A protein surface that mixes exposed hydrocarbon with charged side chains poses two chemical problems at once: a binder has to cover the nonpolar atoms, and it has to compensate any polar groups that it deprives of water. The site considered here, on tRNA-guanine(15) transglycosylase from Euryarchaeota, was of this kind. All structures and binding outcomes below came from computational prediction, and none was measured experimentally.

The target sequence was: MVSTEYSRDSSLRRIRTIADFQFGAGSGEALFPEGCTFEFSTTGRIRQVRLGNERLVTVRAQDGRLTLGIAGAARLAAVLAPPTYRVTVREDVAAFIADGKNAMAKHVVAADEGIRAGDEVLVVTGDDMLLATGAALLSGREILAFNYGVAVKVRQGRGSECFQAR

The starting minibinder, of 67 residues, was: MSEEEFSEEEIREIRRELEELLDELADYPDFKRQILWFLKKYRDDPYMQYLIRKFIKEELEELRRRR

The two are predicted to dock like this:
Amino acid sequence: MVSTEYSRDSSLRRIRTIADFQFGAGSGEALFPEGCTFEFSTTGRIRQVRLGNERLVTVRAQDGRLTLGIAGAARLAAVLAPPTYRVTVREDVAAFIADGKNAMAKHVVAADEGIRAGDEVLVVTGDDMLLATGAALLSGREILAFNYGVAVKVRQGRGSECFQAR
Amino acid sequence: MSEEEFSEEEIREIRRELEELLDELADYPDFKRQILWFLKKYRDDPYMQYLIRKFIKEELEELRRRR
């Protein structure tokens, strides 16, 4: 009995701390409310964090970086002020990106210049509507300077049905 | 961020201790890679370096407790 509750409290503090380091102060508390559930590796390190049926993050085995599920990205978008970690795309590709297609550099109209290649990022519209999350393949500066190639390898889109259901 | 007033001496001590902790992390390569990534991100931020040092110490305590 003891290990499950003890592990959960310390795991919540641990994962919140990692998120604060990765995304900035306040990110951990916003990402991981009370009630999160944890999946662990065989070595006892956190592998995944969920809230109900929604994956918030997965922890990369090789370096412990957090990768975002769309639910986690939405929680981050609510706390991180634009343009932080945002890659903003043209409206005419929004449904494509929301459906999970990669964001090409030619699609991008603005990007947080602090993004480094490999960062987890939020792909948004000009009005800061979340479309998808994934890994930047170019730095923010490269995205803005280059007009070719994949800017963000999208891991999960919010679903294009939201745009077409009106 | 917080406006922490670390003296130059305190900053040097934080950095020295981080180097020692990185040597201790040799047995935990995945964790070491995570820490190196954080330190690269915050190389010009002594307050974050202080917090990362604290995090490493707490994690090492937990890892030793679990064996």

At the outset, binder residues F38 and Y42 in helix 2 and M48, L51, I52 and F55 in helix 3 surrounded F21, on a helix of the target. Earlier in helix 2, the binder's D30, R33 and Q34 met the target segment Q62 to G64, while binder E59 formed a salt bridge with target R14. Each design was made from the running best and compared with it.

For D30→E, in helix 2, predicted binding to the target was higher. Both acids lay against target Q62. Glutamate carries the same charge on a longer arm and may have reached this loop more comfortably, although no new contact accounted for the gain. The mutation was carried forward.

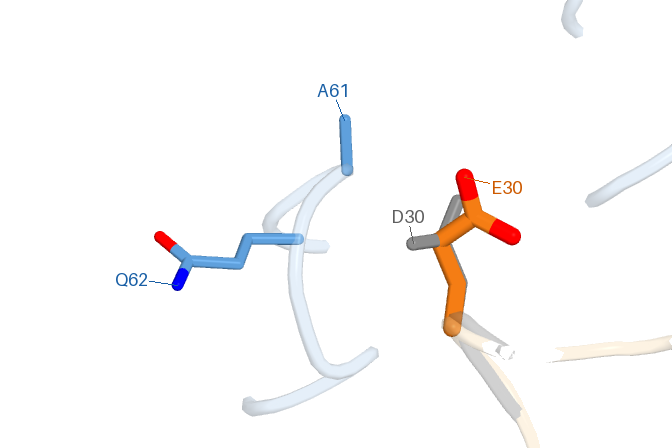
D30→E beside target A61 and Q62, with the old side chain in gray, the new one in orange and target residues in blue. Here and below, any dashes link polar atoms that lie close in one sampled model; some don't hold up in repeat predictions, and the text doesn't count them.

For the W37→Y + M48→K variant, the modelled interface bound better. Tyrosine kept the tryptophan's contact with target R65 but not that with Q22, and lysine only grazed target F21, where methionine had rested. These reduced contacts did not explain the improvement, and neither mutation could be credited alone. Both entered the running best.

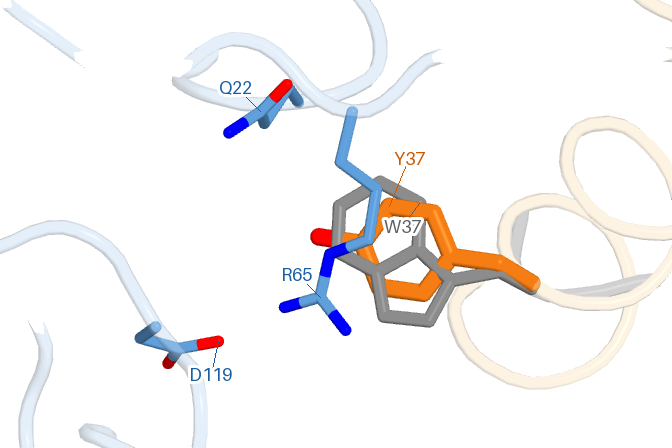
W37→Y with target Q22, R65 and D119.

Against the running best, E30→D + F38→I likely lost on predicted binding, by a wide margin. Residue 30 left target Q62 for a salt bridge with target R45, and isoleucine still touched target I18 and F21. The binder shifted, however, and its R33 and R66 lost hydrogen bonds to the target backbone. Reversing the earlier gain and removing an aromatic ring may both have contributed.

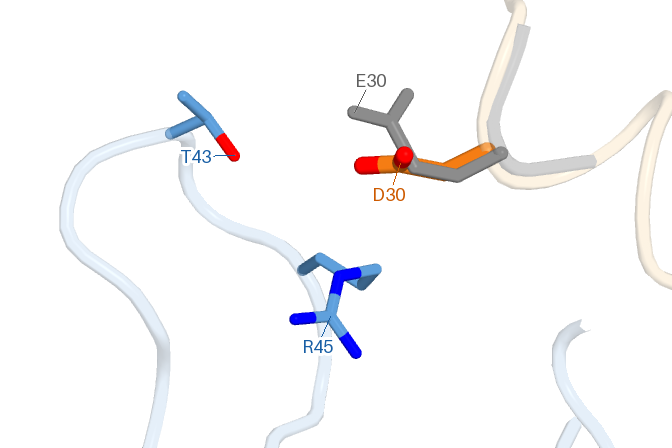
E30→D near target T43 and R45, with the old binder superimposed on the new pose.

Within the binder, E4→R + E30→W increased the predicted affinity for the target. Residue 4, in a loop, had no lasting target contact in either form. Tryptophan lay against target R45 instead of Q62, and binder Y37 gained contact with target Q22. An indole ring can pair favorably with arginine, making W30 the more plausible contributor, although it was not tested alone. Both mutations were kept.

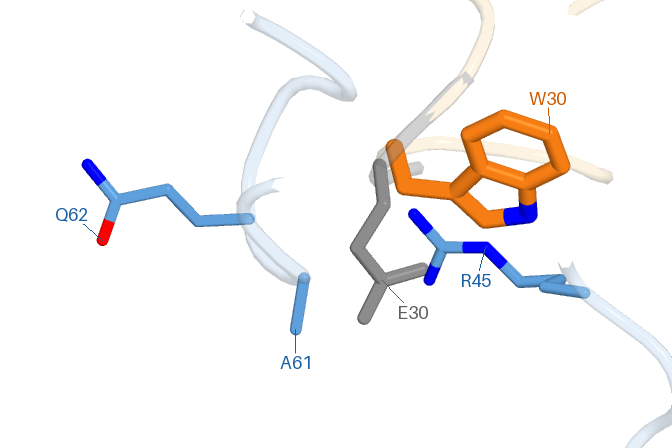
E30→W with target R45, A61 and Q62.

For Y37→W + K41→R, both in helix 2, computed binding was much lower. Tryptophan retained the contacts with target Q22 and R65. Arginine kept the hydrogen bond to target Y85 but left Q22, forming a salt bridge with target D119 and a backbone hydrogen bond with target R116, whose positive charge was now close. Binder Q34 and F55 also lost some packing. Repulsion and a poorer fit may have outweighed the new bonds.

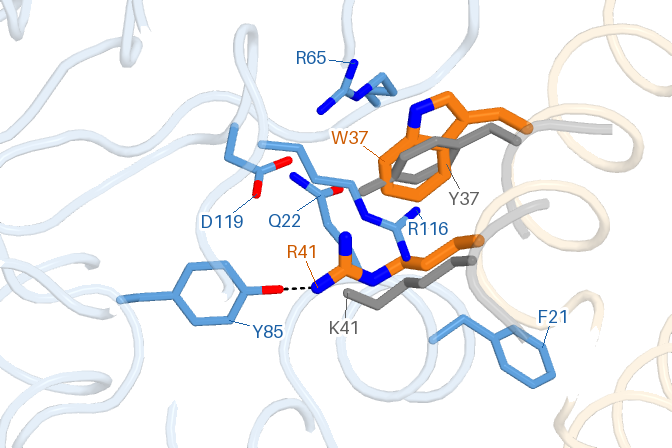
Y37→W + K41→R among target Q22, R65, Y85, R116 and D119.

The R33→Y + L51→Y variant was predicted to bind worse. Y33 stayed against target D63 but lost the arginine's hydrogen bond to the backbone of target Q62, while Y51 touched target F21 as leucine had. The missing bond and the added bulk beside F21 were both possible causes, which this design could not separate.

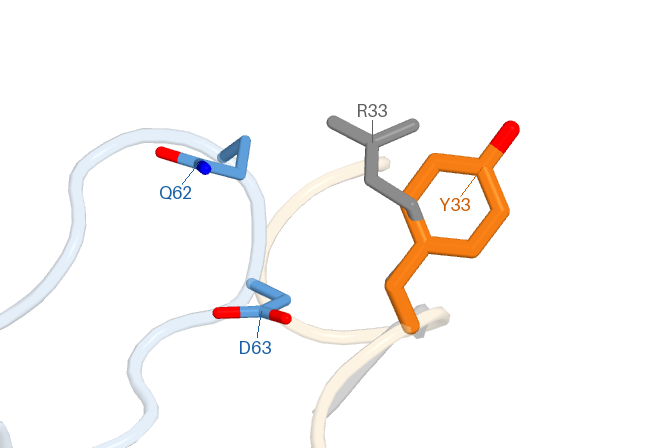
R33→Y with target Q62 and D63.

Against the running best, R33→Q likely tied on predicted binding, and it was not adopted. Glutamine also kept contact with target D63 while giving up the bond to Q62. That bond therefore seemed dispensable, suggesting that the preceding loss arose from accommodating one or both tyrosines.

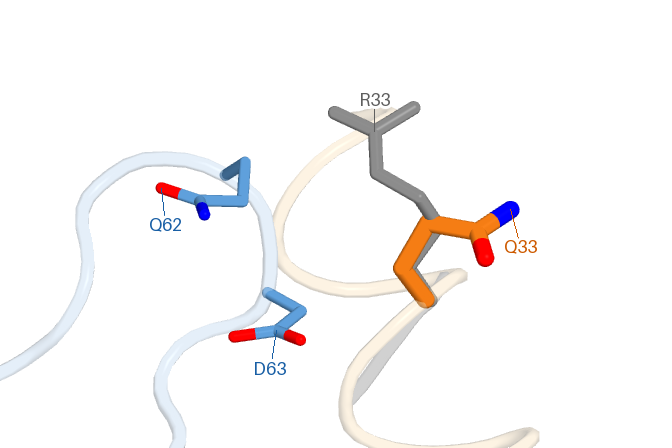
R33→Q with target Q62 and D63.

The Y37→D + L51→M change sharply decreased the binder's expected affinity. Aspartate formed a salt bridge with target R65 in place of the ring's packing against Q22 and R65, methionine remained on target F21, and the binder moved on the site. An exposed ion pair must pay for shedding water and may have been a poor substitute for an aromatic face, though methionine could have shared responsibility.

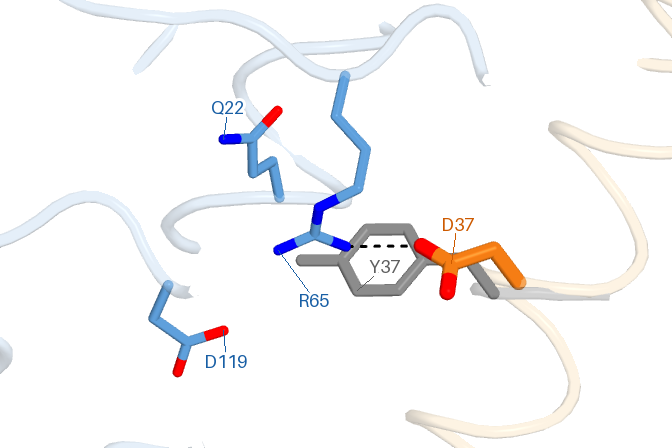
Y37→D with target Q22, R65 and D119.

For F38→I + I52→Y, predicted binding was far lower. Binder F38 had fitted against target I18, F21 and Q22, and binder I52 against F21. The variant could not be placed reliably, so its contacts were unknown. Removing a ring from one helix and adding one to the other may have distorted the pocket they formed together.

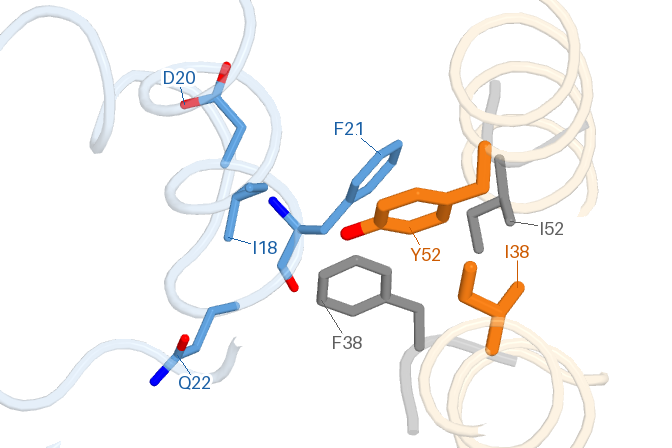
F38→I + I52→Y laid onto the earlier design's pose, with target I18, D20, F21 and Q22.

For the W30→Y + R66→K variant, the computed interface bound worse. Tyrosine touched target R45 and also the stretch from A61 to G64. Near the end of helix 3, R66 had lain against target Y6 and hydrogen-bonded to the backbone of target G44, whereas lysine merely brushed target T4. The tyrosine's wider set of neighbors thus did not secure a better result, but the loss could not be assigned to either mutation.

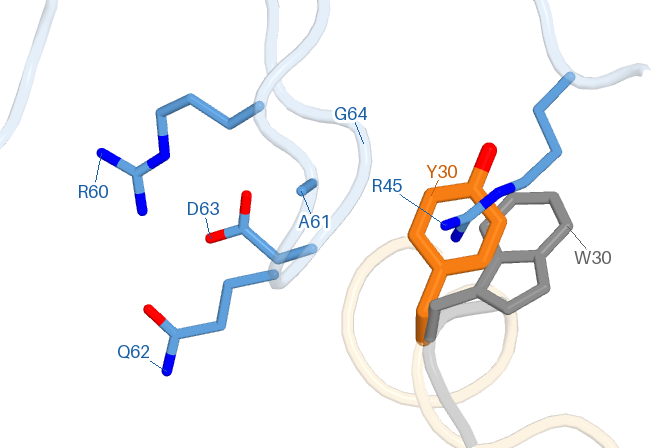
W30→Y with target R45 and R60 to G64.

Against the running best, F55→Y in helix 3 was a likely tie in modelled binding. The ring stayed on target T17 and F21 but no longer met I18, so the added hydroxyl appeared tolerable. Binder Q34 also parted from target D63, and binder Y37 from target Q22, which implied that these contacts alone counted for little. Phenylalanine was retained.

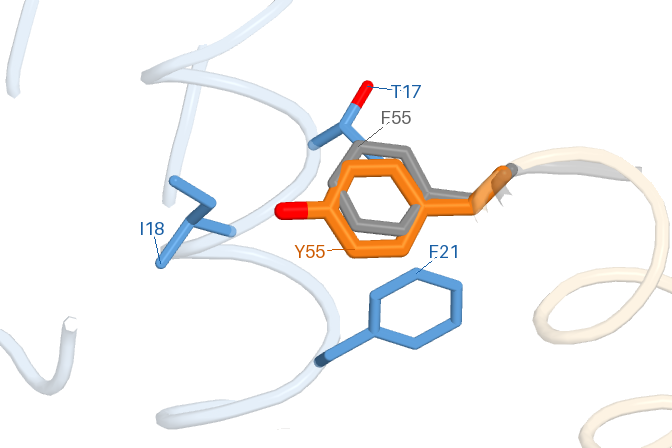
F55→Y with target T17, I18 and F21.

Within the binder, K41→R + L51→K decreased the predicted affinity. Arginine kept the bond to target Y85 and exchanged packing against Q22 for a hydrogen bond to the backbone of target F21. K51 still touched F21, but brought a charge to the edge of a nonpolar cluster. Either that charge or the bulkier head of arginine could have been costly.

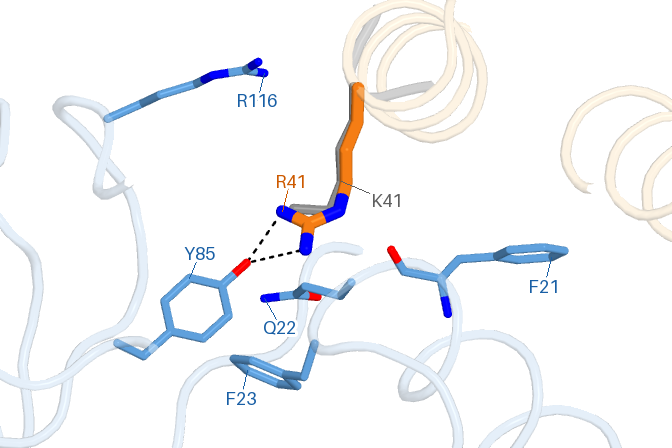
K41→R with target F21, Q22, Y85 and R116.

For F38→I alone, modelled binding was much lower. Isoleucine kept contact with target F21 but lost I18 and Q22, and new contacts from binder W30 to target V59, A61 and G64 did not compensate. A shorter, β-branched side chain apparently could not fill the space as the flat ring had. This mutation alone could therefore have accounted for the large losses in both earlier designs that contained it.

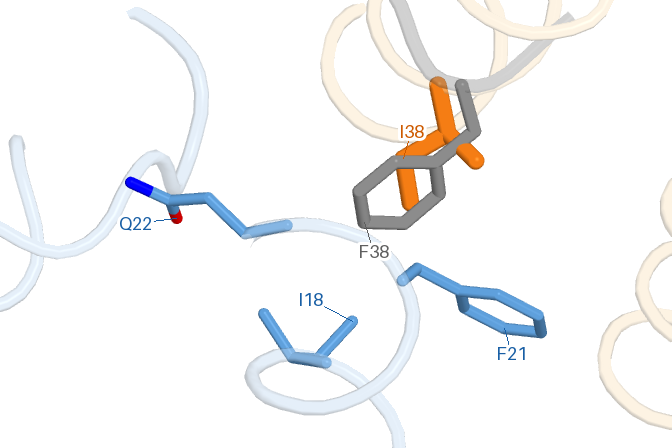
F38→I with target I18, F21 and Q22.

The F38→V + K40→E variant was predicted to bind far worse, and no dependable arrangement of the complex emerged. K40, in helix 2, had only skimmed target R116. Because valine is β-branched and smaller still than isoleucine, loss of the F38 ring was the likelier cause, although an effect of the charge reversal was not excluded.

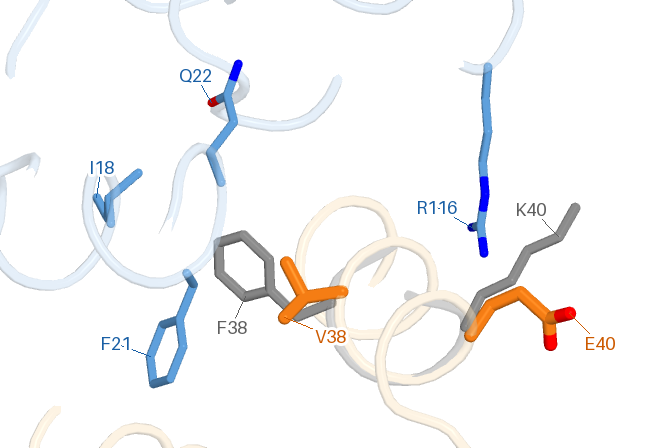
F38→V + K40→E laid onto the earlier design's pose, with target I18, F21, Q22 and R116.

Against the running best, F38→L + K41→R likely lost heavily on computed binding. Leucine reached only target F21, and arginine again paired with target D119 close to the like charge of R116. The binder settled differently, and its R33 and Q34 lost their hydrogen bonds to the target backbone. Leucine suits helices well, so the result pointed toward a need for the ring's size and shape, with the arginine as a confounding factor.

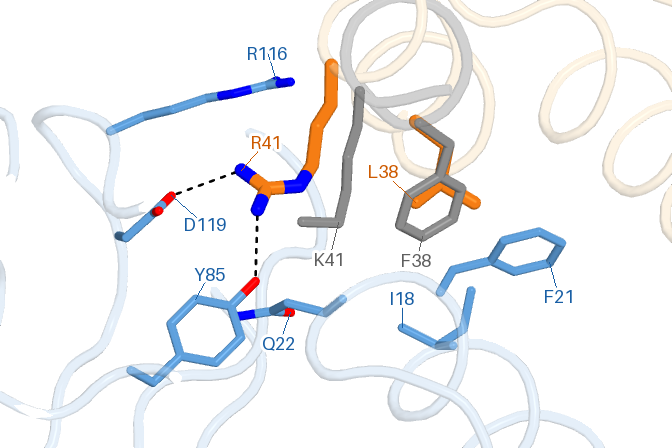
F38→L + K41→R among target I18, F21, Q22, Y85, R116 and D119.

At the end of the binder's helix 3, R65→A + R66→A did not appreciably alter the predicted affinity. Binder R65 had no persistent partner, while shortening R66 removed its contacts with target Y6 and G44, along with a positive charge near target R14. Binder E62 gained a salt bridge with R14. These effects may have cancelled, or the helix end may have mattered little. The alanines were not carried forward.

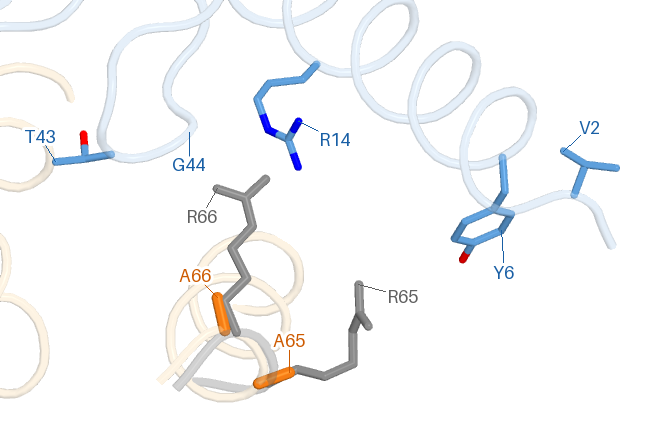
Binder R65→A + R66→A with target Y6, R14, T43 and G44.

For K41→E + F55→T, expected binding was far lower, and the binder's position was too uncertain to assign contacts. Glutamate reversed the charge of the lysine that had bonded to target Y85, and threonine removed the ring that had covered target T17, I18 and F21. Either mutation could have disrupted the interface.

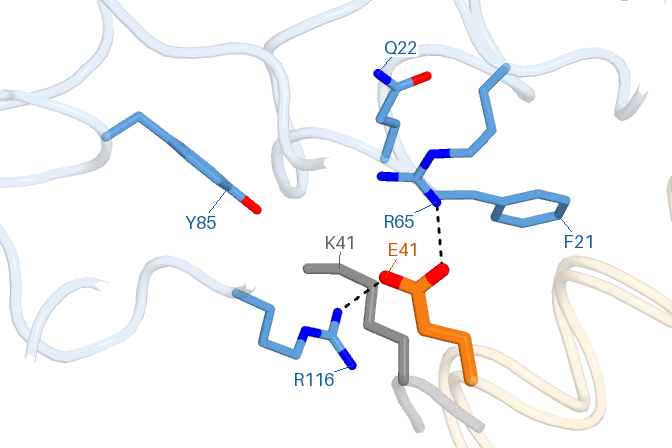
K41→E with target F21, Q22, R65, Y85 and R116.

The best design overall was the fourth, which differed from the start by E4→R + D30→W + W37→Y + M48→K. Its interface was modelled with confidence, and its predicted binding was far better than that of the starting design.

Its sequence was: MSEREFSEEEIREIRRELEELLDELADYPWFKRQILYFLKKYRDDPYKQYLIRKFIKEELEELRRRR

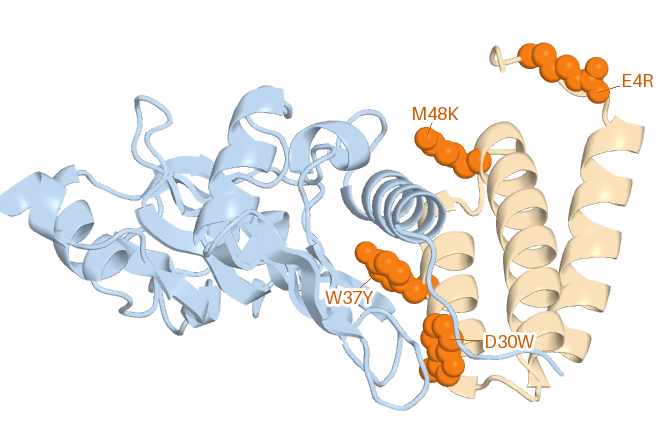
The final complex, with the target in pale blue, the binder in pale orange and the side chains that differ from the start as orange spheres.

Taken together, the predictions favored a largely nonpolar pocket around target F21, built from binder F38, Y42, L51, I52 and F55. Phenylalanine at position 38 was the clearest requirement, since every design with an aliphatic residue there fared much worse. Position 55 accepted either phenylalanine or tyrosine. Designs replacing L51 or I52 all lost ground, although each carried a second mutation.

Around this pocket, the predictions favored aromatic side chains against target arginines, with binder W30 on R45 and binder Y37 on R65, and a lysine at binder position 41 to reach target Y85. These preferences rested on paired mutations. Binder Q34 and Y42 supplied hydrogen bonds to the target backbone and E59 a salt bridge to target R14, but none of the three was varied. The binder's arginines at 33, 65 and 66 appeared replaceable. The changes to avoid were removing the ring at binder position 38 and, less certainly, removing those at 37 or 55, placing arginine or glutamate at 41, or adding bulk or charge at 51 and 52. New salt bridges did not rescue predicted binding in designs that had given up aromatic packing.